The target was a natural cytotoxicity triggering receptor 2-like protein from birds (Neognathae). Its site comprised a tyrosine-rich loop, the flanking strands and neighbouring loops.

Target sequence: MELRALLLLPLCFPGLQAQSPDSEIRLSEGSTLYIHCPYTAQADYRQQKAWCRVRDGQCDLLVETMYPTQYPYPTRAAKGNVSIVDDPMHGTVSITMTNLQAEDSGTYSCVSRSYSYGYFLLRTLSLIVFK

Starting antibody Fv: VH: QVQLVQSGAEVKKPGASVKVSCKASGYTSDYDYLSWVRQAPGQGIEWMGWIKVDGGDSNYAQKVQGRVTMTTDRSTSTAYMDLRSLRSDDTAVYYCARIGSKFNVNEGFSTTTIVWGQGTTVTVSS VL: DVVMTQSPLSLPVTLGQPASISCRSSQSLVHSNGYTFLNWFQQRPGQSPRRLIYKASDRDSGVPDRFSGSGSGTDFTLKISRVEAEDVGFYYCMQVLEEPLTFGGGTKVEIK

Co-folded model of the target and the binder:
């Protein structure tokens, strides 16, 4: 195993868990992206979840679930061709992006959001939409 | 860059209500949350809750749940905290705080930034 | 609720000497991602709180390097390496892992 791969997965070193995209997904124009973002941390069950486009290290928010009022009921949101469902019973966030265009290519993150400590990264991916 | 200016001191009787304002000026687009805390004389700081400045979501501390309403007015960049059914132990300095966060993909989470108002003294006495 | 306990309640110090403030939480403040969600605040007399330290050990912007935070799990320390006159006031630890957010009882730092 290469030393480089070992340095990319150092769970014992906070801050060294620099979040490279977990995967690269390639889809043709008009396709639908389906993504699951699992979480197990107890602090995340009652937090809003969001899907954002990452530009210059910043989260450009696309959709965010409502603040949950009754755990463990699912929460959801949709805006345009993007929808999000948070299922705290199973600890997963599901994202759908329909009718993909080449301009949708980019880096995306699924995050847990708290006002007091900001965003937690759940999953990051690179999306390539080709003609 | 962001400044928060709160309304002036209030003197109230038990059973009354108070509405404290918190007006923001400067660049505010990165500061999505507004929180209220209070500090009774000679006591520590107590968190009261938060509201998103674009409306929609809020969460109140259990001790004040049912007596507090937090609102925003985007046209004036002003937030309000309305505390009803006042008791003498509500005597405190009330602070608003505007909270923003910056996402950092390399750290796996963001950090927050905080800007405070100057405080509003509310005195509840018979 | 997470209980935050500070000591000492009062800390008289000599100018130019170090000061140390302890904070203990009733449960671990470590999130599953490995970071610790403990803040330290300074409140000078008649002023709003000012955050000094976040994530237990990170200095906030504009905070002098004489302030440092340390600790893990449930036990935390704020240190001032050389106390200056402007450091007089109250110091609070605050946990930001779980709502309701809770503060320690405070430590009054004063020059003797």
């Amino acid at each position: 195993m290469e030393l480089r791969a070992l340095l990319l997965l150092p769970l014992c070193f906070p801050g060294l868990q620099a979040q490279s995209p977990d995967s690269e997904i390639r889809l043709s124009e008009g396709s639908t992206l389906y993504i699951h973002c699992p979480y197990t941390a107890q602090a995340d069950y009652r937090q809003q979840k969001a899907w954002c486009r990452v530009r210059d290290g910043q989260c450009d928010l696309l959709v965010e679930t409502m603040y949950p009022t009754q755990y463990p009921y699912p929460t959801r949101a949709a805006k345009g061709n993007v929808s999000i469902v948070d299922d705290p019973m199973h600890g997963t966030v599901s994202i759908t992006m329909t009718n993909l265009q080449a301009e949708d290519s980019g880096t995306y993150s699924c995050v847990s959001r708290s006002y007091s400590y900001g965003y937690f990264l759940l999953r990051t991916l690179s999306l390539i939409v080709f003609k | 860059q962001v400044q928060l200016v709160q309304s002036g001191a209030e003197v109230k009787k038990p059973g009354a209500s108070v509405k404290v304002s918190c007006k923001a000026s400067g660049y505010t687009s990165d500061y999505d949350y507004l929180s209220w805390v209070r500090q009774a004389p000679g006591q520590g700081i107590e968190w009261m809750g938060w509201i998103k400045v674009d409306g929609g979501d809020s969460n109140y501390a259990q001790k004040v749940q049912g007596r507090v309403t937090m609102t925003t007015d985007r046209s004036t960049s002003t937030a309000y905290m309305d505390l009803r059914s006042l008791r003498s132990d509500d005597t405190a300095v009330y602070y608003c705080a505007r909270i923003g966060s910056k996402f950092n993909v390399n750290e796996g989470f963001s950090t927050t930034t905080i800007v405070w108002g100057q405080g509003t003294t509310v005195t509840v006495s018979s | 609720d997470v209980v935050m306990t500070q000591s000492p309640l009062s800390l008289p110090v000599t100018l130019g000497q170090p000061a140390s403030i302890s904070c203990r939480s009733s449960q671990s403040l470590v999130h599953s991602n490995g970071y610790t969600f403990l803040n330290w605040f300074q409140q000078r007399p008649g002023q709003s709180p000012r955050r000094l330290i976040y994530k237990a050990s990170d200095r906030d912007s504009g905070v002098p390097d004489r302030f440092s935070g340390s600790g893990s799990g449930t036990d935390f320390t704020l240190k001032i390496s050389r106390v200056e006159a402007e450091d007089v006031g109250f110091y609070y630890c605050m946990q930001v892992l779980e709502e309701p957010l809770t503060f320690g009882g405070g430590t009054k730092v004063e020059i003797k």

Numbering is sequential along each chain. Binder residues are marked heavy or light, and all others are the target's. Every structure and binding outcome here was computed, not measured. The parent was the best design at the time of each trial.

## Trial 1

The replacements were heavy D32E + S101A. In CDR-H1, heavy D32 formed a salt bridge with target R113, while heavy S101 in CDR-H3 grazed G118 and Y119. Owing to this pair, the predicted complex weakened, and the parent stayed. Glutamate kept the bridge and alanine grazed only G118, so the contacts offered little explanation.

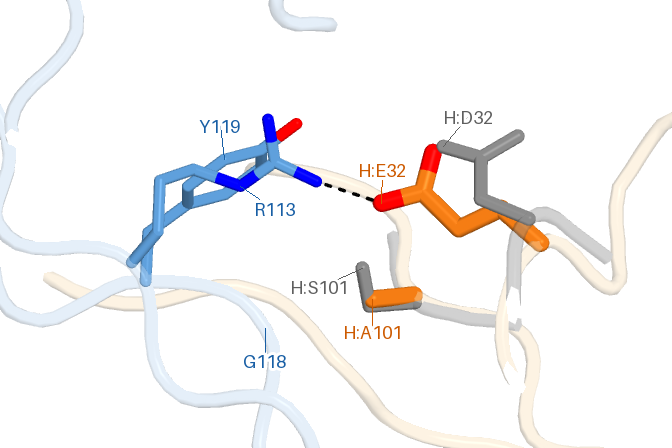
Heavy D32E + S101A beside target R113, G118 and Y119, with old side chains gray, new ones orange and target residues blue. Throughout, dashed lines are the polar contacts of just the one model drawn; the text follows the consensus of the predictions, so the two can differ.

## Trial 2

Heavy D32W + light E99Y replaced the acid paired with R113 and a CDR-L3 acid hydrogen-bonded to Y67. Predicted binding worsened sharply, and the pair was dropped. No reliable pose emerged. Bulky aromatics may have fitted these polar positions poorly.

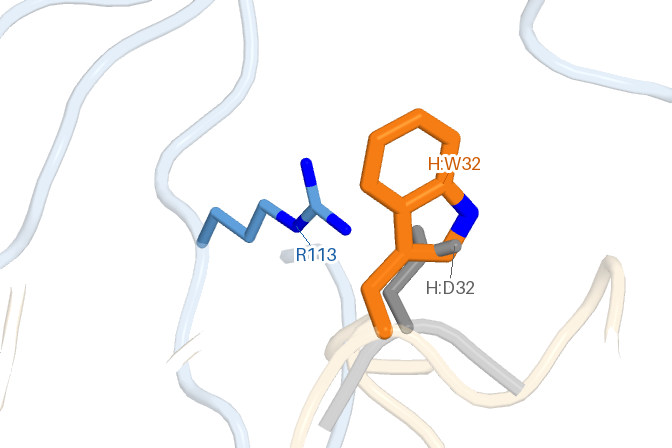
Heavy D32W near target R113, overlaid on the parent's pose.

## Trial 3

Heavy K52W + light H31L altered a CDR-H2 lysine, salt-bridged to E64 but close to the like-charged R113, and a CDR-L1 histidine resting on F120. This variant was predicted to bind far more loosely and was discarded. Its placement was uncertain, but losing the salt bridge may have outweighed any relief from repulsion.

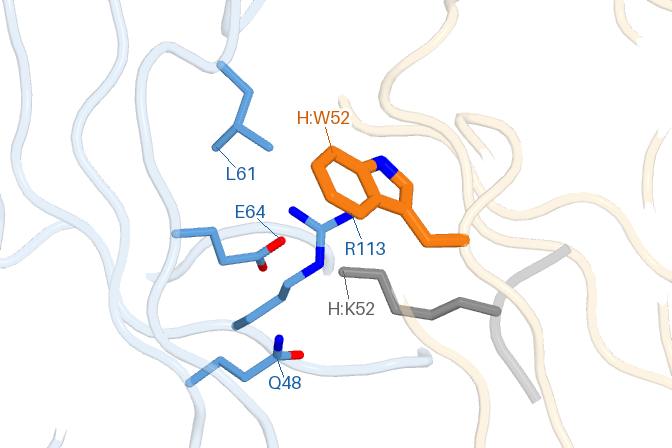
Heavy K52W with target Q48, L61, E64 and R113.

## Trial 4

Next came light F37L + L101Q. Light F37 in CDR-L1 lay against Y117 and F120, and light L101 in CDR-L3 against Y115 and S116. Owing to these replacements, the modelled complex strengthened, and the variant became the parent. Leucine retained both aromatic neighbours, while glutamine traded S116 packing for a hydrogen bond to Y115. Heavy S101 also settled against Y119. The added bond may have helped, though neither replacement was tested alone.

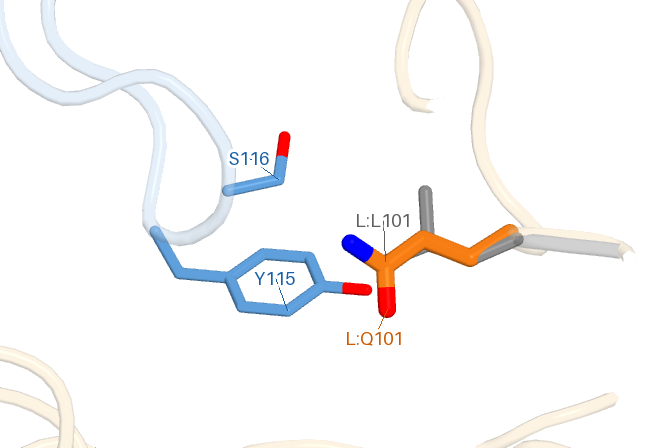
Light L101Q with target Y115 and S116.

## Trial 5

Heavy D32Y + F103R removed the salt bridge to R113 and a CDR-H3 ring lying on Y119 and L121. Computed binding fell steeply, so the parent stood. No dependable pose was found. Losing the acid and putting a charge on a hydrophobic patch were both plausible costs.

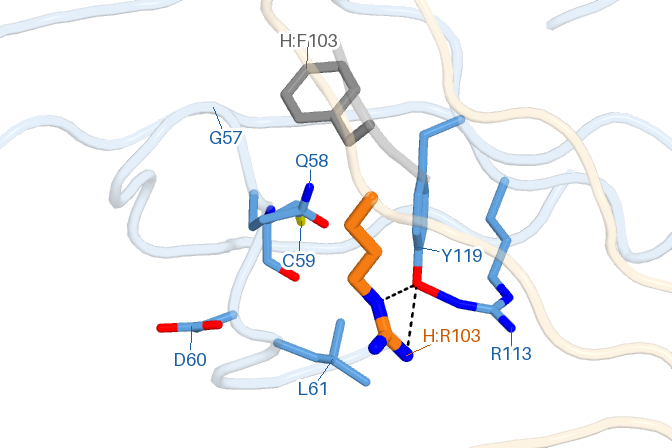
Heavy F103R with target C59, D60, L61, R113 and Y119.

## Trial 6

Light S32Y enlarged a CDR-L1 serine that touched A41. With tyrosine in place, the binder was predicted to bind about as before, and the serine was kept. The ring reached T40, A43, D44 and F120 and hydrogen-bonded to D44, but heavy Y33 lost its packing against R113. Gain and loss may have cancelled.

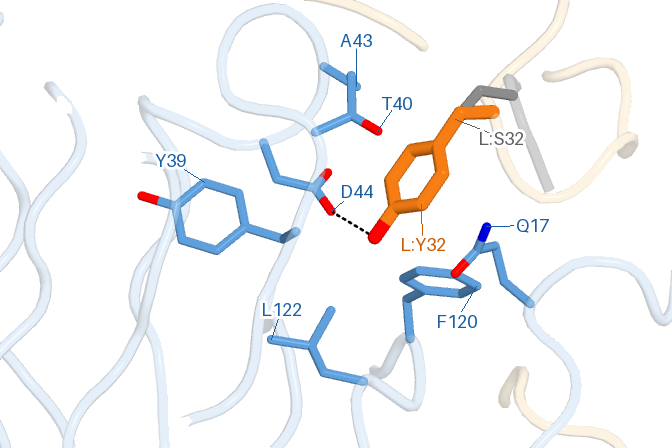
Light S32Y with target T40, A43, D44 and F120.

## Trial 7

Light N33L changed a CDR-L1 asparagine resting on F120. The modelled complex stayed about as strong, and the parent was retained. Leucine met the same ring, suggesting that extra hydrophobicity offered little here.

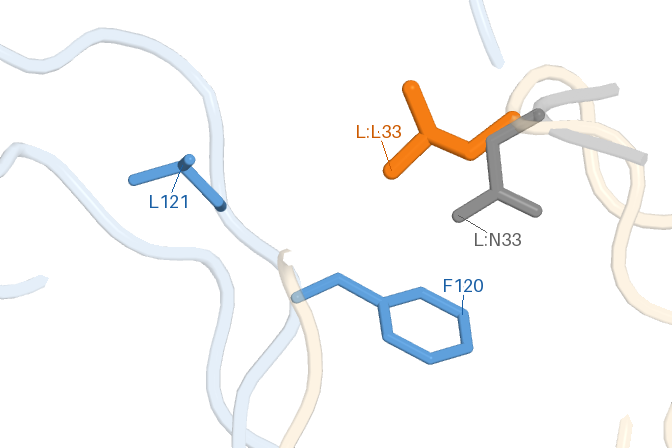
Light N33L with target F120 and L121.

## Trial 8

In heavy N104Y + light E99V, the CDR-H3 asparagine had only brushed G57, while the glutamate had hydrogen-bonded to Y67. Predicted binding worsened greatly, and neither was kept. The pose was unresolved. Valine could not supply that bond, though the added tyrosine may also have interfered.

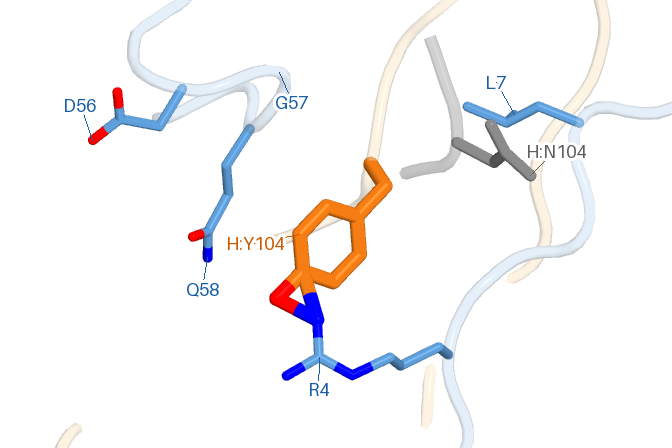
Heavy N104Y with target D56, G57 and Q58.

## Trial 9

Heavy I99Y + light Y35V replaced a CDR-H3 isoleucine against Y115 and a CDR-L1 tyrosine against P14 and F120. The variant was expected to bind much as before and was not adopted. The new tyrosine spanned Y115 and S116, and heavy F103 and T112 gained contacts, but valine scarcely reached F120. These shifts perhaps offset each other.

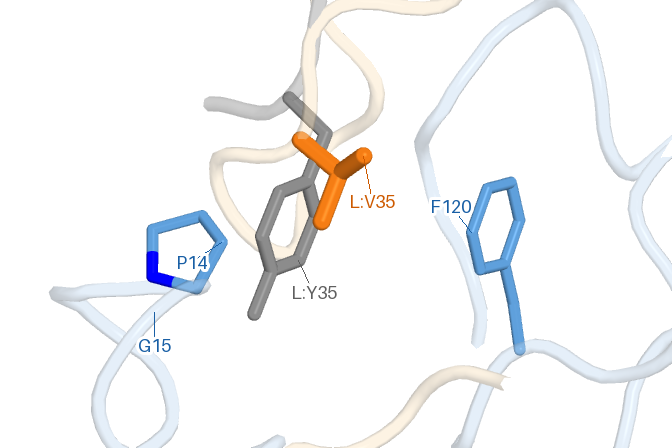
Light Y35V with target P14, G15 and F120.

## Trial 10

Heavy S58L + F103Y altered a CDR-H2 serine skimming Y67 and the ring on Y119 and L121. The predicted complex remained about as stable, leaving the parent in place. Tyrosine kept that packing, added C59 and hydrogen-bonded through its backbone to Q58, so a similar ring seemed acceptable. Leucine made no lasting contact, and heavy N59 lost hold of Y67.

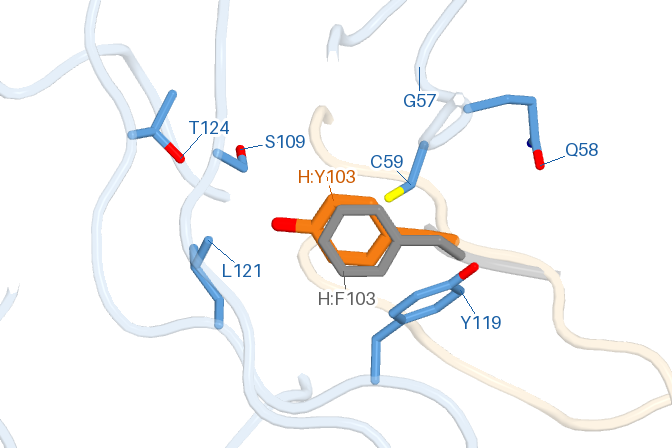
Heavy F103Y with target Q58, C59, Y119 and L121.

## Trial 11

Heavy D57G + light E99R changed two partners of Y67. The CDR-H2 aspartate lay against it and hydrogen-bonded to its backbone and to Q48, while the glutamate hydrogen-bonded to Y67 too. Computed binding deteriorated badly, and the pair was set aside. No pose was trustworthy, but Y67 had plausibly lost support from both chains.

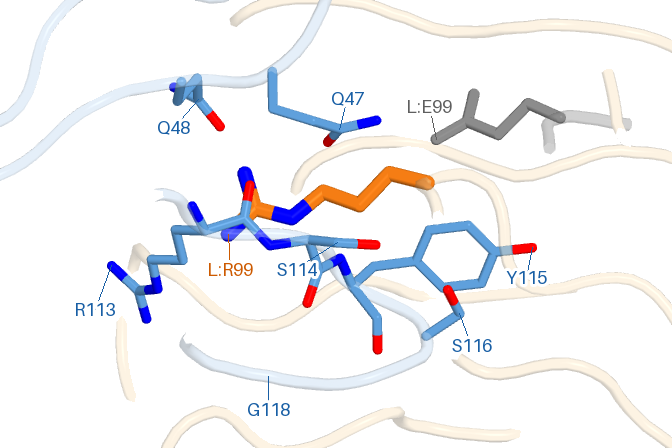
Light E99R near target R113, S114, Y115 and S116, overlaid on the parent's pose.

## Trial 12

Heavy D32L + G108M replaced the acid facing R113 and a CDR-H3 glycine with no steady contact in this parent. Predicted binding was far looser, so the parent remained. The complex could not be placed reliably. Leucine could not form the salt bridge, and methionine may have restricted the loop's backbone.

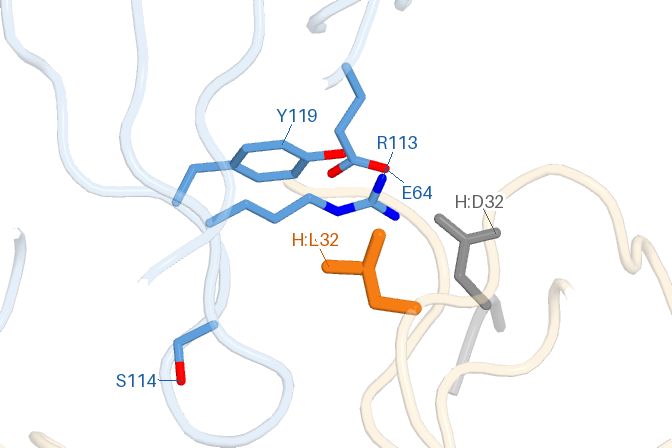
Heavy D32L near target E64, R113, S114 and Y119, overlaid on the parent's pose.

## Trial 13

Heavy Y33N + F103H exchanged a CDR-H1 ring against R113 and Y115 and the CDR-H3 ring against Y119 and L121. Owing to the pair, the modelled complex weakened severely, and it was discarded. No clear pose formed. Smaller, more polar side chains probably covered these surfaces less well.

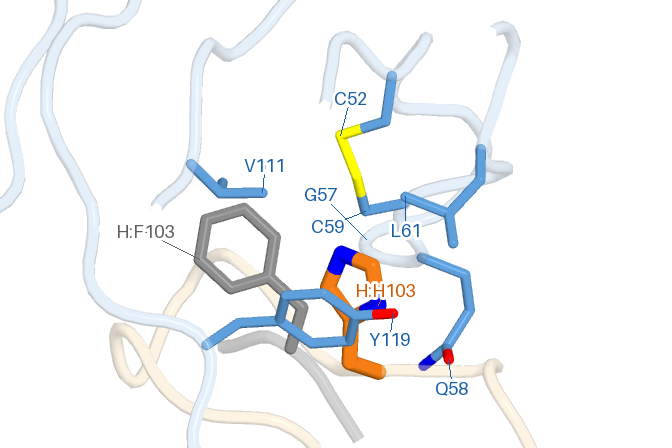
Heavy F103H with target C52, C59, L61, V111 and Y119.

## Trial 14

In heavy S101T + light L37N, the serine had touched Y119, and the leucine Y117 and F120. Predicted binding dropped sharply, and the parent stood. The pose was uncertain. An amide may have suited those rings less than leucine or phenylalanine had, or threonine may have disturbed CDR-H3.

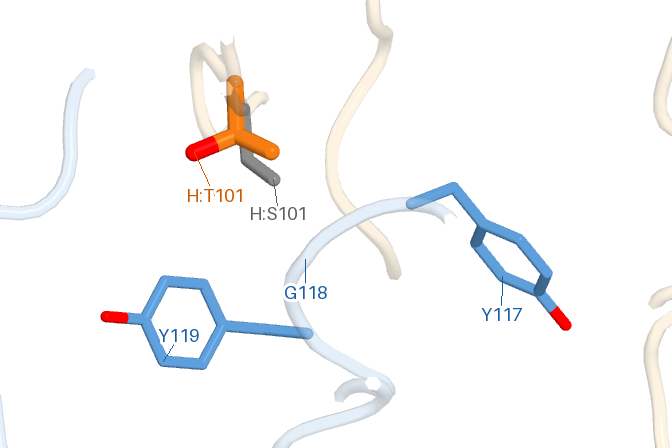
Heavy S101T with target Y117, G118 and Y119.

## Trial 15

Heavy D57R + V105P replaced the aspartate bonded to Q48 and Y67 and a CDR-H3 valine against V54 and G57. The variant was expected to bind far more loosely and was dropped. No convincing pose appeared. Losing the aspartate's bonds may have mattered, as might proline's constraint on the backbone.

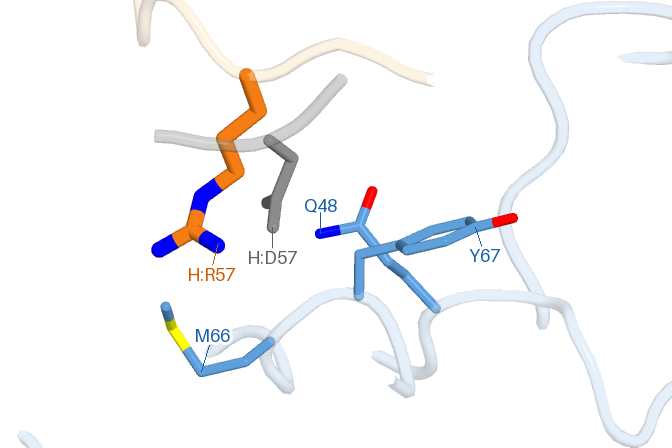
Heavy D57R with target Q48, M66 and Y67.

## Trial 16

Heavy Y31S + F109Y changed rings in CDR-H1 and CDR-H3, neither in steady contact in this parent. Owing to these replacements, the predicted complex strengthened, making this the new parent. The serine's backbone hydrogen-bonded to R113, while the tyrosine lay against Y117 and F120 and bonded to the Y117 backbone. Heavy S101 gained a backbone bond to Y119, although heavy S110 lost a bond there and some CDR-H3 packing went. The added hydroxyl may have anchored the loop, but its effect was not isolated.

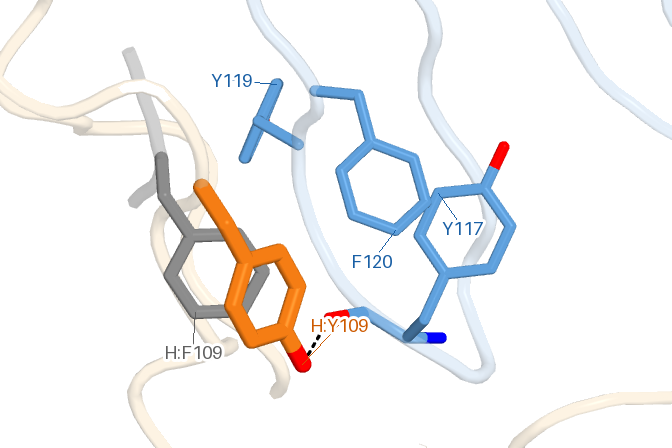
Heavy F109Y with target Y117, Y119 and F120.

## Trial 17

Heavy W50V shrank a CDR-H2 tryptophan lying against Y67 and Y115. Predicted binding improved, and the replacement was kept. Valine still met both rings. Heavy K52 left the vicinity of R113 and bonded to the T65 backbone, light E99 bonded to S114, and heavy S31 reached L61. Heavy D57 and N59 lost hydrogen bonds to Q48 and Y67, respectively. The smaller side chain probably let its neighbours settle more favorably.

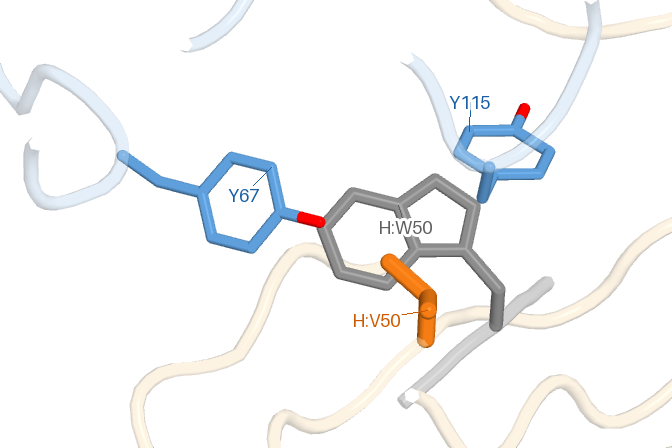
Heavy W50V with target Y67 and Y115.

## Final design

The best design carried heavy Y31S + W50V + F109Y and light F37L + L101Q. It was predicted to bind far better than the start, with moderate confidence in its interface.

Final sequence: VH: QVQLVQSGAEVKKPGASVKVSCKASGYTSDSDYLSWVRQAPGQGIEWMGVIKVDGGDSNYAQKVQGRVTMTTDRSTSTAYMDLRSLRSDDTAVYYCARIGSKFNVNEGYSTTTIVWGQGTTVTVSS VL: DVVMTQSPLSLPVTLGQPASISCRSSQSLVHSNGYTLLNWFQQRPGQSPRRLIYKASDRDSGVPDRFSGSGSGTDFTLKISRVEAEDVGFYYCMQVLEEPQTFGGGTKVEIK

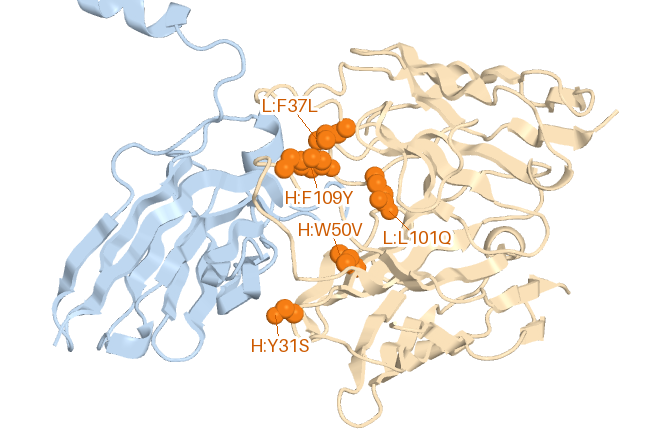
The whole final complex, with the target pale blue, the binder pale orange and side chains that differ from the start as orange spheres.

## What the target wants

The predictions favored close packing around target Y115, Y117, Y119 and F120, supported by hydrogen bonds. Heavy Y33, W47, V50 and I99 surrounded Y115, with light Q101 adding a backbone bond. Heavy Y109 and light L37 covered Y117 and F120. CDR-H3 bonded backbone to backbone with G57, C59, Y119 and L121, while heavy F103 and V105 supplied hydrophobic contact and heavy K102 paired with D60.

Heavy 50 did better with valine than tryptophan, and heavy 103 tolerated phenylalanine or tyrosine. Extra bulk at light 32 or hydrophobicity at light 33 brought no predicted gain.

The predictions also favored keeping heavy D32, K52 and D57 and light E99, although the heavy D32 salt bridge was absent from the final model. They argued against arginine or histidine at heavy 103, asparagine at heavy 33 or light 37, and changes to heavy S101, V105 or G108. These cautions all came from paired replacements, so no single position could be blamed.